The target is a signal recognition particle protein from Eubacteriales, or possibly one domain of it, and the binder is a nanobody. The site is largely helical, combining leucine, isoleucine and methionine side chains with several lysines. All structures and binding effects described here are computed, not measured.

Target sequence: MFERLGGNIQKKKLEKALEMLRNESPQELRRKLGQMDTQEILQKIDEFDPRKLNQMGISLDEIKSKVTERDFEKLVQVLGPDGAIIAQRLKSLLK

Starting nanobody: QVQLVESGGGLVQAGDSLRLACAASGIIFSNYDMGWFRQAPGKEREYIARIETDGDTAYYADSVKGRYTISRDNAKNTAYLQMNSLKPEDTANYYCAAEPVNILSVILGGYDYWGQGTQVTVSS

Predicted structure:
Amino acid sequence: MFERLGGNIQKKKLEKALEMLRNESPQELRRKLGQMDTQEILQKIDEFDPRKLNQMGISLDEIKSKVTERDFEKLVQVLGPDGAIIAQRLKSLLK
Amino acid sequence: QVQLVESGGGLVQAGDSLRLACAASGIIFSNYDMGWFRQAPGKEREYIARIETDGDTAYYADSVKGRYTISRDNAKNTAYLQMNSLKPEDTANYYCAAEPVNILSVILGGYDYWGQGTQVTVSS
């Protein structure tokens, strides 16, 4: 649907989300991410389905190609006590 | 408790305009991109418009570009869809949805919250 200029929305969202992760302060990131409950995040990881990504117009391979080890380290810093578990589970999904 | 409530749907004639509203509660609204989708009977849900958190950047499906305008009022926790020059093929149930803008939401899935929908019926 948005595949023309507007149809690359999911790719643009990935780029914007990575830019925010890399460039914003940990305090601002914690404020934005702190609305998400850890148990809800873990449940979404357990329910993860690559077909849902494809339906939104982005592939797991595209995400893998852009997300770095430093991005996961930043997530650990930002997500607090549960960050290491969440980041490890996400990293496992993206291997 | 997060709640998205659409309003403004109804029965109209071809060529008419309608304005839909999506009132949000239970979230920090300014942290979410807002989207509008529609689903006609027997068809797949169609993503038709999206507006970024600050209200300055909007995206549209080709099927509605030039006729629809998405906007938001962050002080009122409300997103809007102005629909002009309506056609019978615009008949659908219209849903708003909210997606947090962060890397977790991009990886794990798009829109976290959905409204129940508001019906728009356009007669010839």

In the starting model, the nanobody's CDR3 lays I103, L104, V106, I107 and L108 against mostly nonpolar target residues. Its E99 and E52 form salt bridges with target K13 and K16, respectively. This design is the first baseline, and a candidate's swaps carry forward only when it replaces the baseline.

The first candidate combines I28P in CDR1 with R50G in CDR2 and ranks about the same, leaving the baseline in place. Proline gives up a backbone hydrogen bond and packing with target Q35. Glycine loses contact with target I9 but removes a positive charge near K13. The pose shifts, and binder Y47 gains a hydrogen bond to that lysine, so gains and losses may cancel.

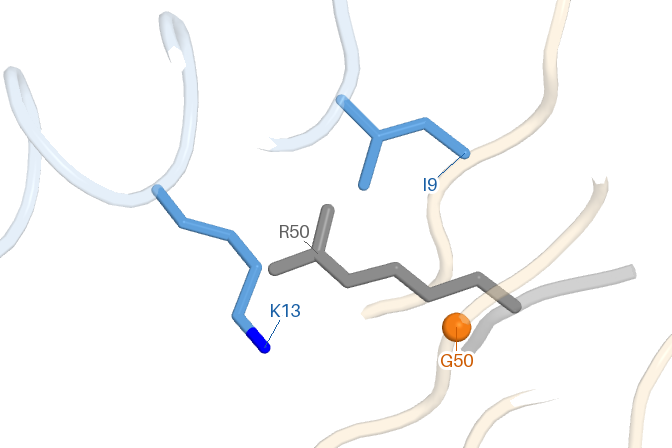
R50G beside target I9 and K13, with the old side chain in gray, the new one in orange and target residues in blue. Only one of the repeated predictions is pictured each time, with dashes for its possible hydrogen bonds; the text counts only contacts that most of the models share.

E52D, in CDR2, is predicted to improve binding and becomes the baseline. The shorter acid trades its salt bridge with target K16 for one with K12, while binder D54 takes over K16. Pairing both lysines may account for the gain.

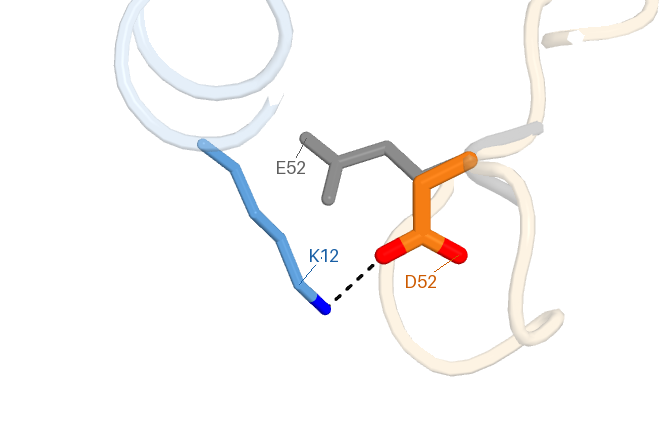
E52D with target K12, the old binder laid onto the new pose.

Y111F, in CDR3, ranks better and is carried forward. Both rings lie against target M36, E40 and K44. Removing the hydroxyl may suit the methionine and the nonpolar stems of the charged residues, although the unchanged partners offer no clear explanation.

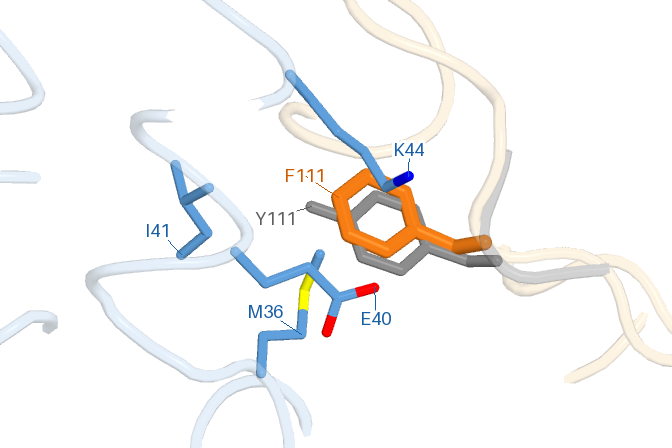
Y111F among target M36, E40, I41 and K44.

With I103Y in CDR3, predicted affinity is far lower. The isoleucine rests on target L18 and L75, whereas the tyrosine variant cannot be placed reliably on the target. A larger, polar-tipped ring plausibly fits poorly among these leucines.

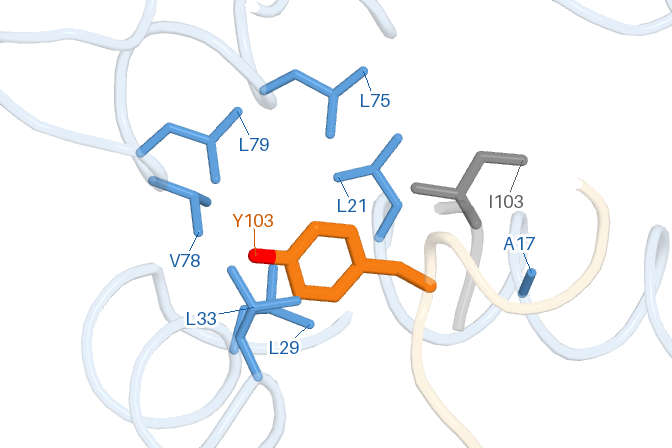
I103Y with surrounding target residues, including A17, L21, L33 and L75.

Together, I28V in CDR1 and E99D in CDR3 are predicted to strengthen binding, and both join the baseline. Position 28 only grazes the target before and after, and the shorter acid preserves the salt bridge to target K13. The pose shifts, bringing binder D52 and T57 onto target I9 and giving T57 a hydrogen bond to target K12. That repositioning may help, but neither swap can be credited alone.

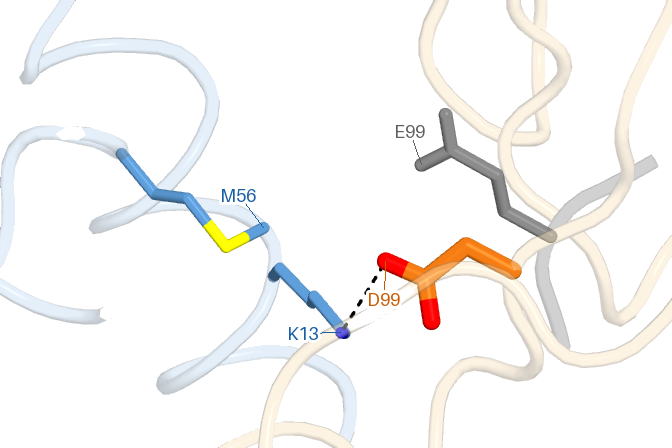
E99D near target K13 and M56.

The CDR2 pair D52E and T53I ranks better and sets a new baseline. Position 52 returns to glutamate, giving up contact with target I9 and the salt bridge it now has with K16, and only brushes K12. Isoleucine replaces the threonine's hydrogen bond to target K16 with packing against K16 and M20. A lysine's hydrocarbon stem beside a methionine is a plausible seat for isoleucine, though the two swaps are not tested apart.

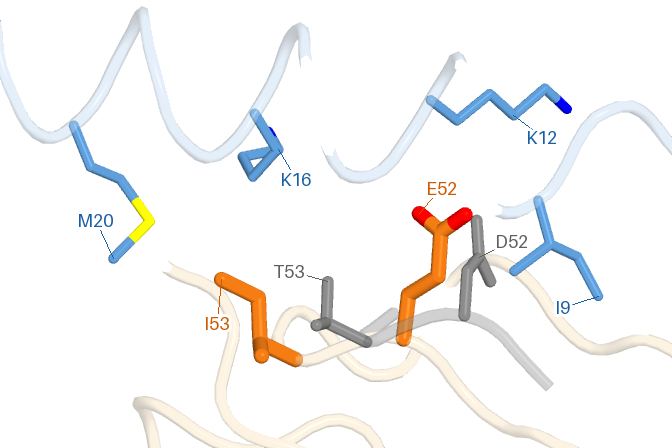
D52E and T53I with target I9, K12, K16 and M20.

Y32A, in CDR1, is predicted to impair binding. The tyrosine makes only glancing contact with target Q35, and alanine has no lasting partner. So small a difference explains little; the ring may instead support the binder's own loops.

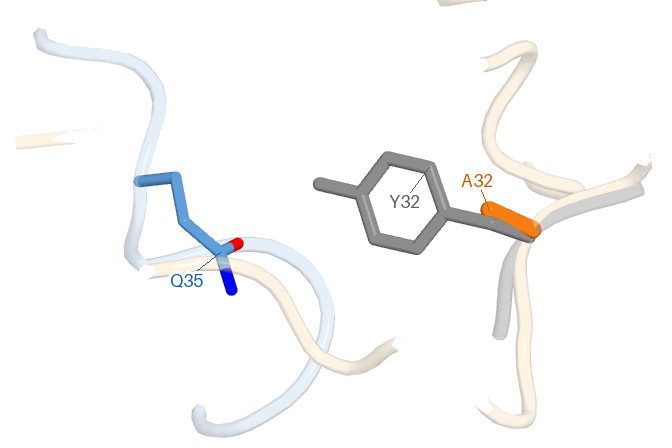
Y32A near target Q35.

A candidate carrying V101P and F111Y in CDR3 ranks far worse. In the baseline, V101 lies on target K16 and A17, and F111 on target M36, E40, I41 and K44. The variant yields no trustworthy bound arrangement. Proline may distort the loop, but its effect cannot be separated from that of the restored hydroxyl.

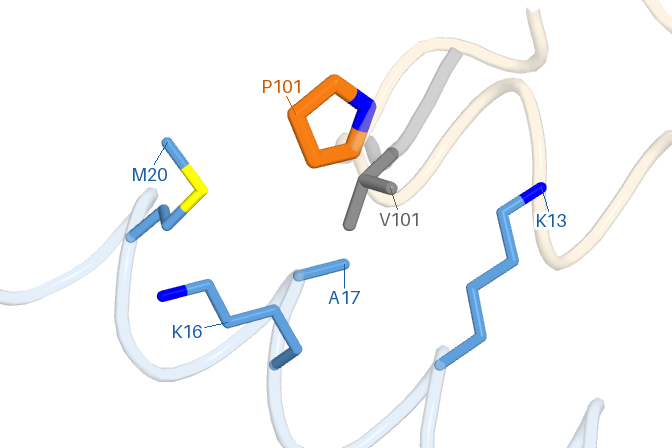
V101P with target K13, K16, A17 and M20.

Combining I53L in CDR2 with L108D in CDR3 is expected to give a much weaker binder. At 53, leucine loses target K16 and scarcely reaches M20. At 108, aspartate forms a salt bridge with target K44 but abandons I45 and L90. The new ion pair apparently cannot repay the lost packing and the likely cost of bringing a charge near a nonpolar surface.

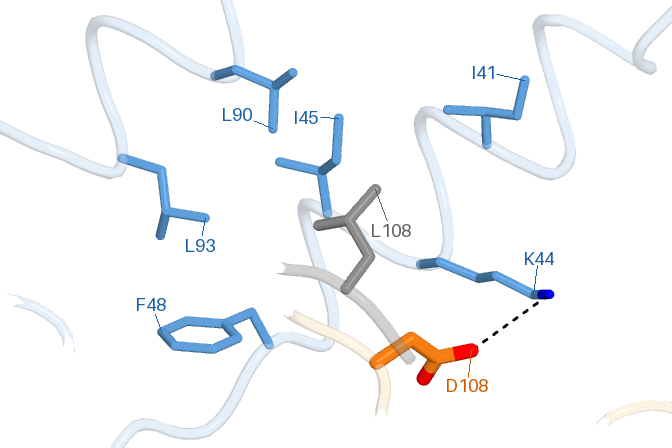
L108D among target residues including K44, I45, F48 and L90.

V106F and I107Y, neighbours in CDR3, are predicted to weaken binding greatly. Phenylalanine keeps target L14, leaves K13 and reaches L53, I58 and I63. Tyrosine keeps target L90 but exchanges I63 for L93. Binder P100 also loses its backbone hydrogen bond to target K13, and binder V101 its contact with target K16, suggesting that the rings are accommodated at the expense of the rest of the loop.

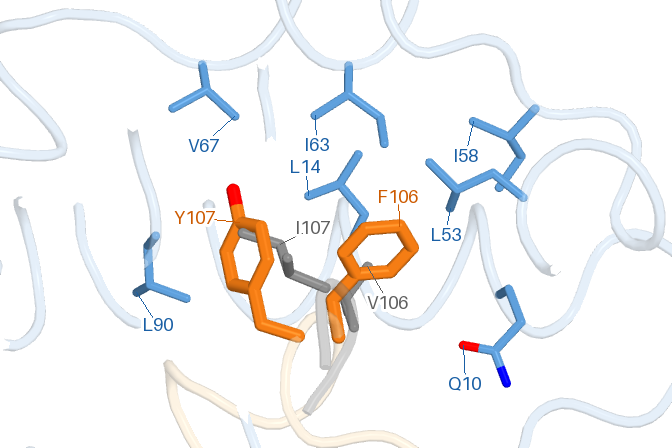
V106F and I107Y with target residues including L14, L53, I58, I63 and L90.

V28T in CDR1, paired with F111Y, ranks worse. The baseline valine by now lies against target R31 and K32, with a backbone hydrogen bond to Q35; the more polar threonine merely skims the first two. The ring at 111 leaves its patch around target M36 for F2. Either loss could explain the result.

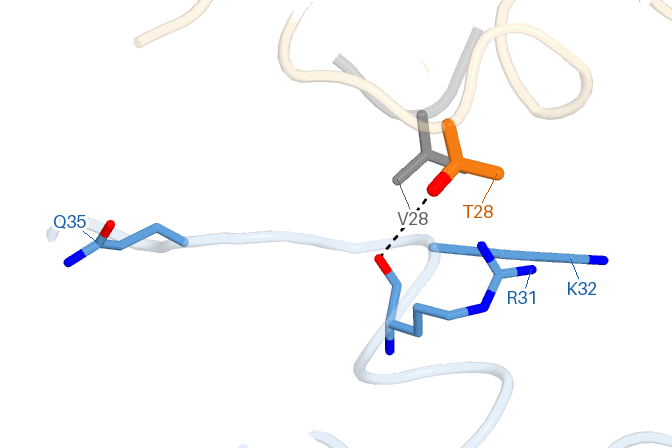
V28T beside target R31, K32 and Q35.

For Y59N in CDR2 with S105Y in CDR3, predicted affinity is much lower. Asparagine fails to replace the ring's packing on target L5 and I9. Tyrosine at 105 reaches target M36 but forfeits the serine's hydrogen bond to K13. Both swaps thus remove contacts near the target's N-terminus, a possible cause of the decline.

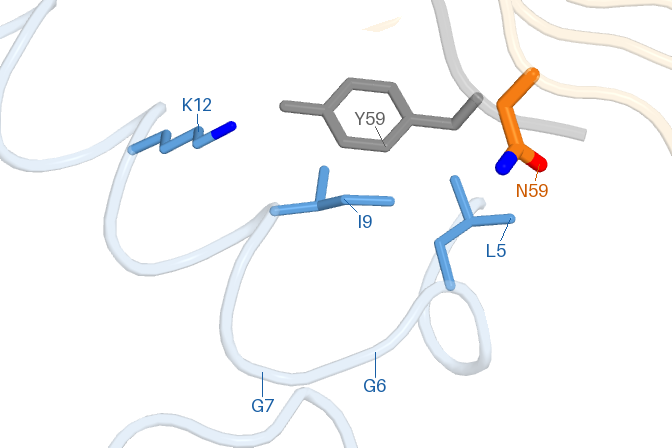
Y59N near target L5, G6, G7, I9 and K12.

The CDR1 swap I27Q is expected to make a weaker binder. Glutamine settles against target Q35, which isoleucine hardly reaches, and binder W114 gains contact with target M1. These added contacts do not explain the outcome.

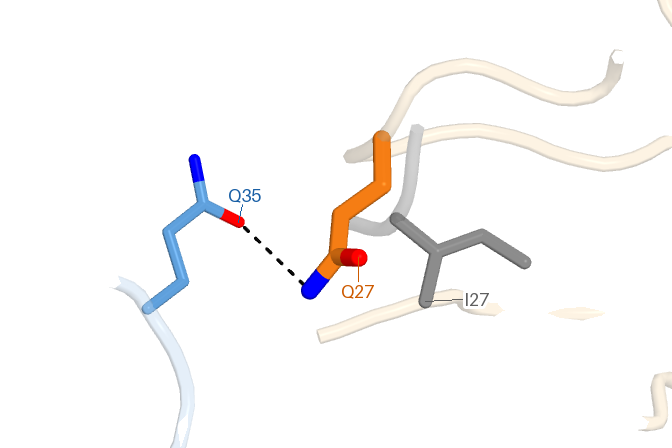
I27Q beside target Q35.

S105A and F111T, both in CDR3, rank far worse. Alanine lacks the hydroxyl that bonds to target K13. Threonine loses the ring's entire patch on target M36, E40, I41 and K44, and only grazes K52. A polar anchor and a broad packing surface disappear together, so their shares are unknown.

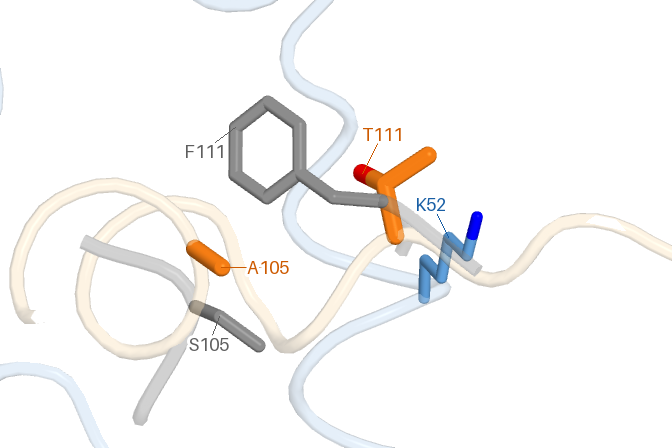
F111T and S105A with target K52, the old binder laid onto the new pose.

The adjacent CDR3 swaps I107F and L108H are predicted to impair binding severely. Phenylalanine retains target I63 and L90 and adds F48, L93 and L94, while histidine keeps target K44 but loses I45 and L90. As with aspartate, a more polar residue at 108 surrenders nonpolar partners, which may outweigh the extra packing next door. The bulk at 107 could also contribute.

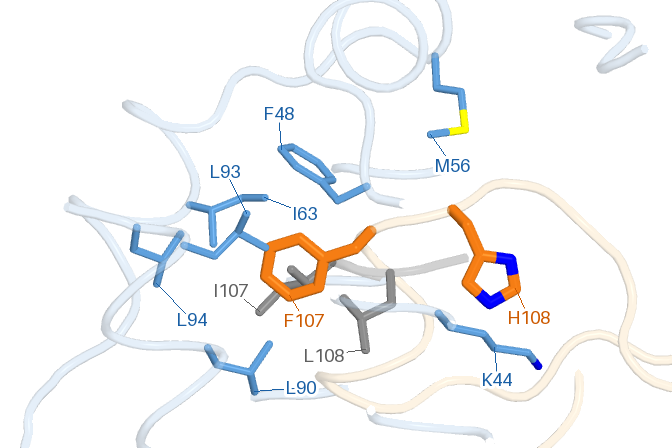
I107F and L108H with target residues including K44, F48, I63 and L90.

N102D with F111Y, again in CDR3, ranks far worse. Position 102 stays on target L33, now setting a charge against that leucine, and the tyrosine makes no persistent contact with the target. Both changes are plausible costs.

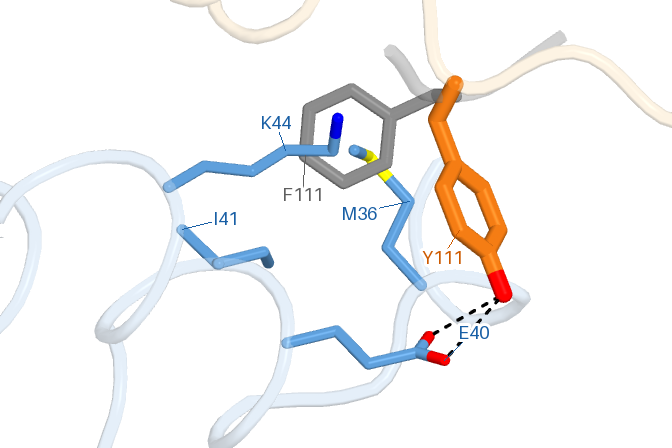
F111Y with target M36, E40, I41 and K44.

Pairing D99N with F111Y is predicted to weaken binding substantially. The neutral amide reduces the salt bridge with target K13 to a hydrogen bond, and the tyrosine holds target M36 and K44 but loses E40 and I41. Lost charge pairing may compound the reduced packing.

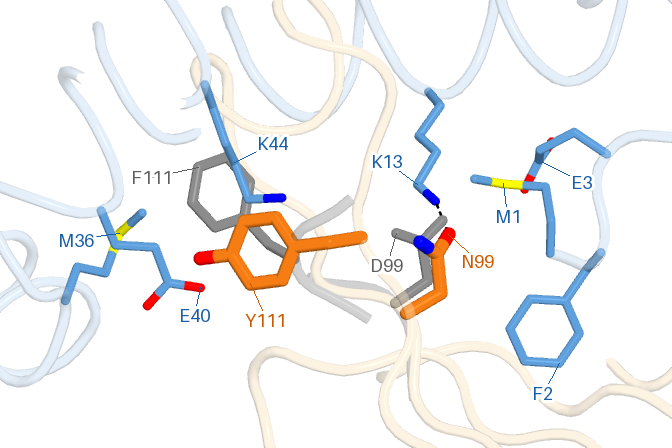
F111Y and D99N with target residues including K13, M36, E40 and K44.

The best design overall is the baseline reached with D52E and T53I. It ranks far better than the starting nanobody, and its interface is predicted with confidence. Because position 52 has reverted, it differs from the start only by I28V, T53I, E99D and Y111F.

Final nanobody: QVQLVESGGGLVQAGDSLRLACAASGIVFSNYDMGWFRQAPGKEREYIARIEIDGDTAYYADSVKGRYTISRDNAKNTAYLQMNSLKPEDTANYYCAADPVNILSVILGGFDYWGQGTQVTVSS

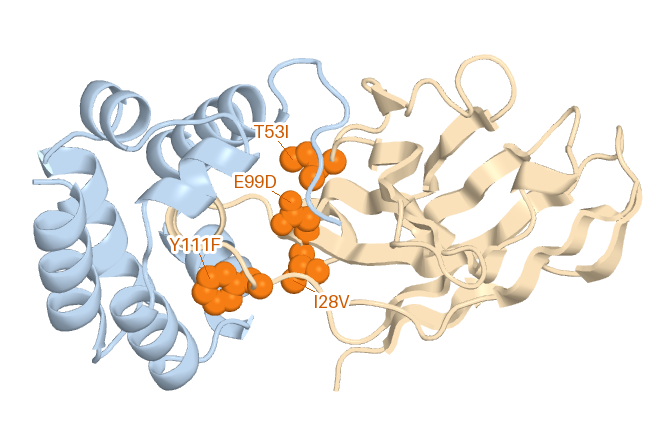
The final complex, with the target in pale blue, the binder in pale orange and side chains that differ from the start as orange spheres.

Against this target, the predictions favor a CDR3 with an aliphatic core: binder I103 on target L75, L104 on target M36, I41 and L90, V106 on target K13 and L14, I107 on target I63 and L90, and L108 on target K44, I45 and L90. Beside this core, they prefer phenylalanine to tyrosine at 111. Single swaps support the choices at 103 and 111; those at 106 to 108 rest on paired swaps, and 104 is untested.

Around the core, the favored design meets target K13 with an acid at 99, a serine hydroxyl at 105 and the backbone of P100. It also places isoleucine at 53 against target K16 and M20, an aromatic ring at 59 against target L5 and I9, and valine at 28 against target R31 and K32. Binder I27 and Y32 are best retained despite their sparse contacts. The predictions discourage aromatic bulk in the aliphatic core, polar residues at 108 or 111, and swaps that give up the bonds to target K13. Added contacts alone are a poor guide, since several candidates gain them and still have lower predicted affinity.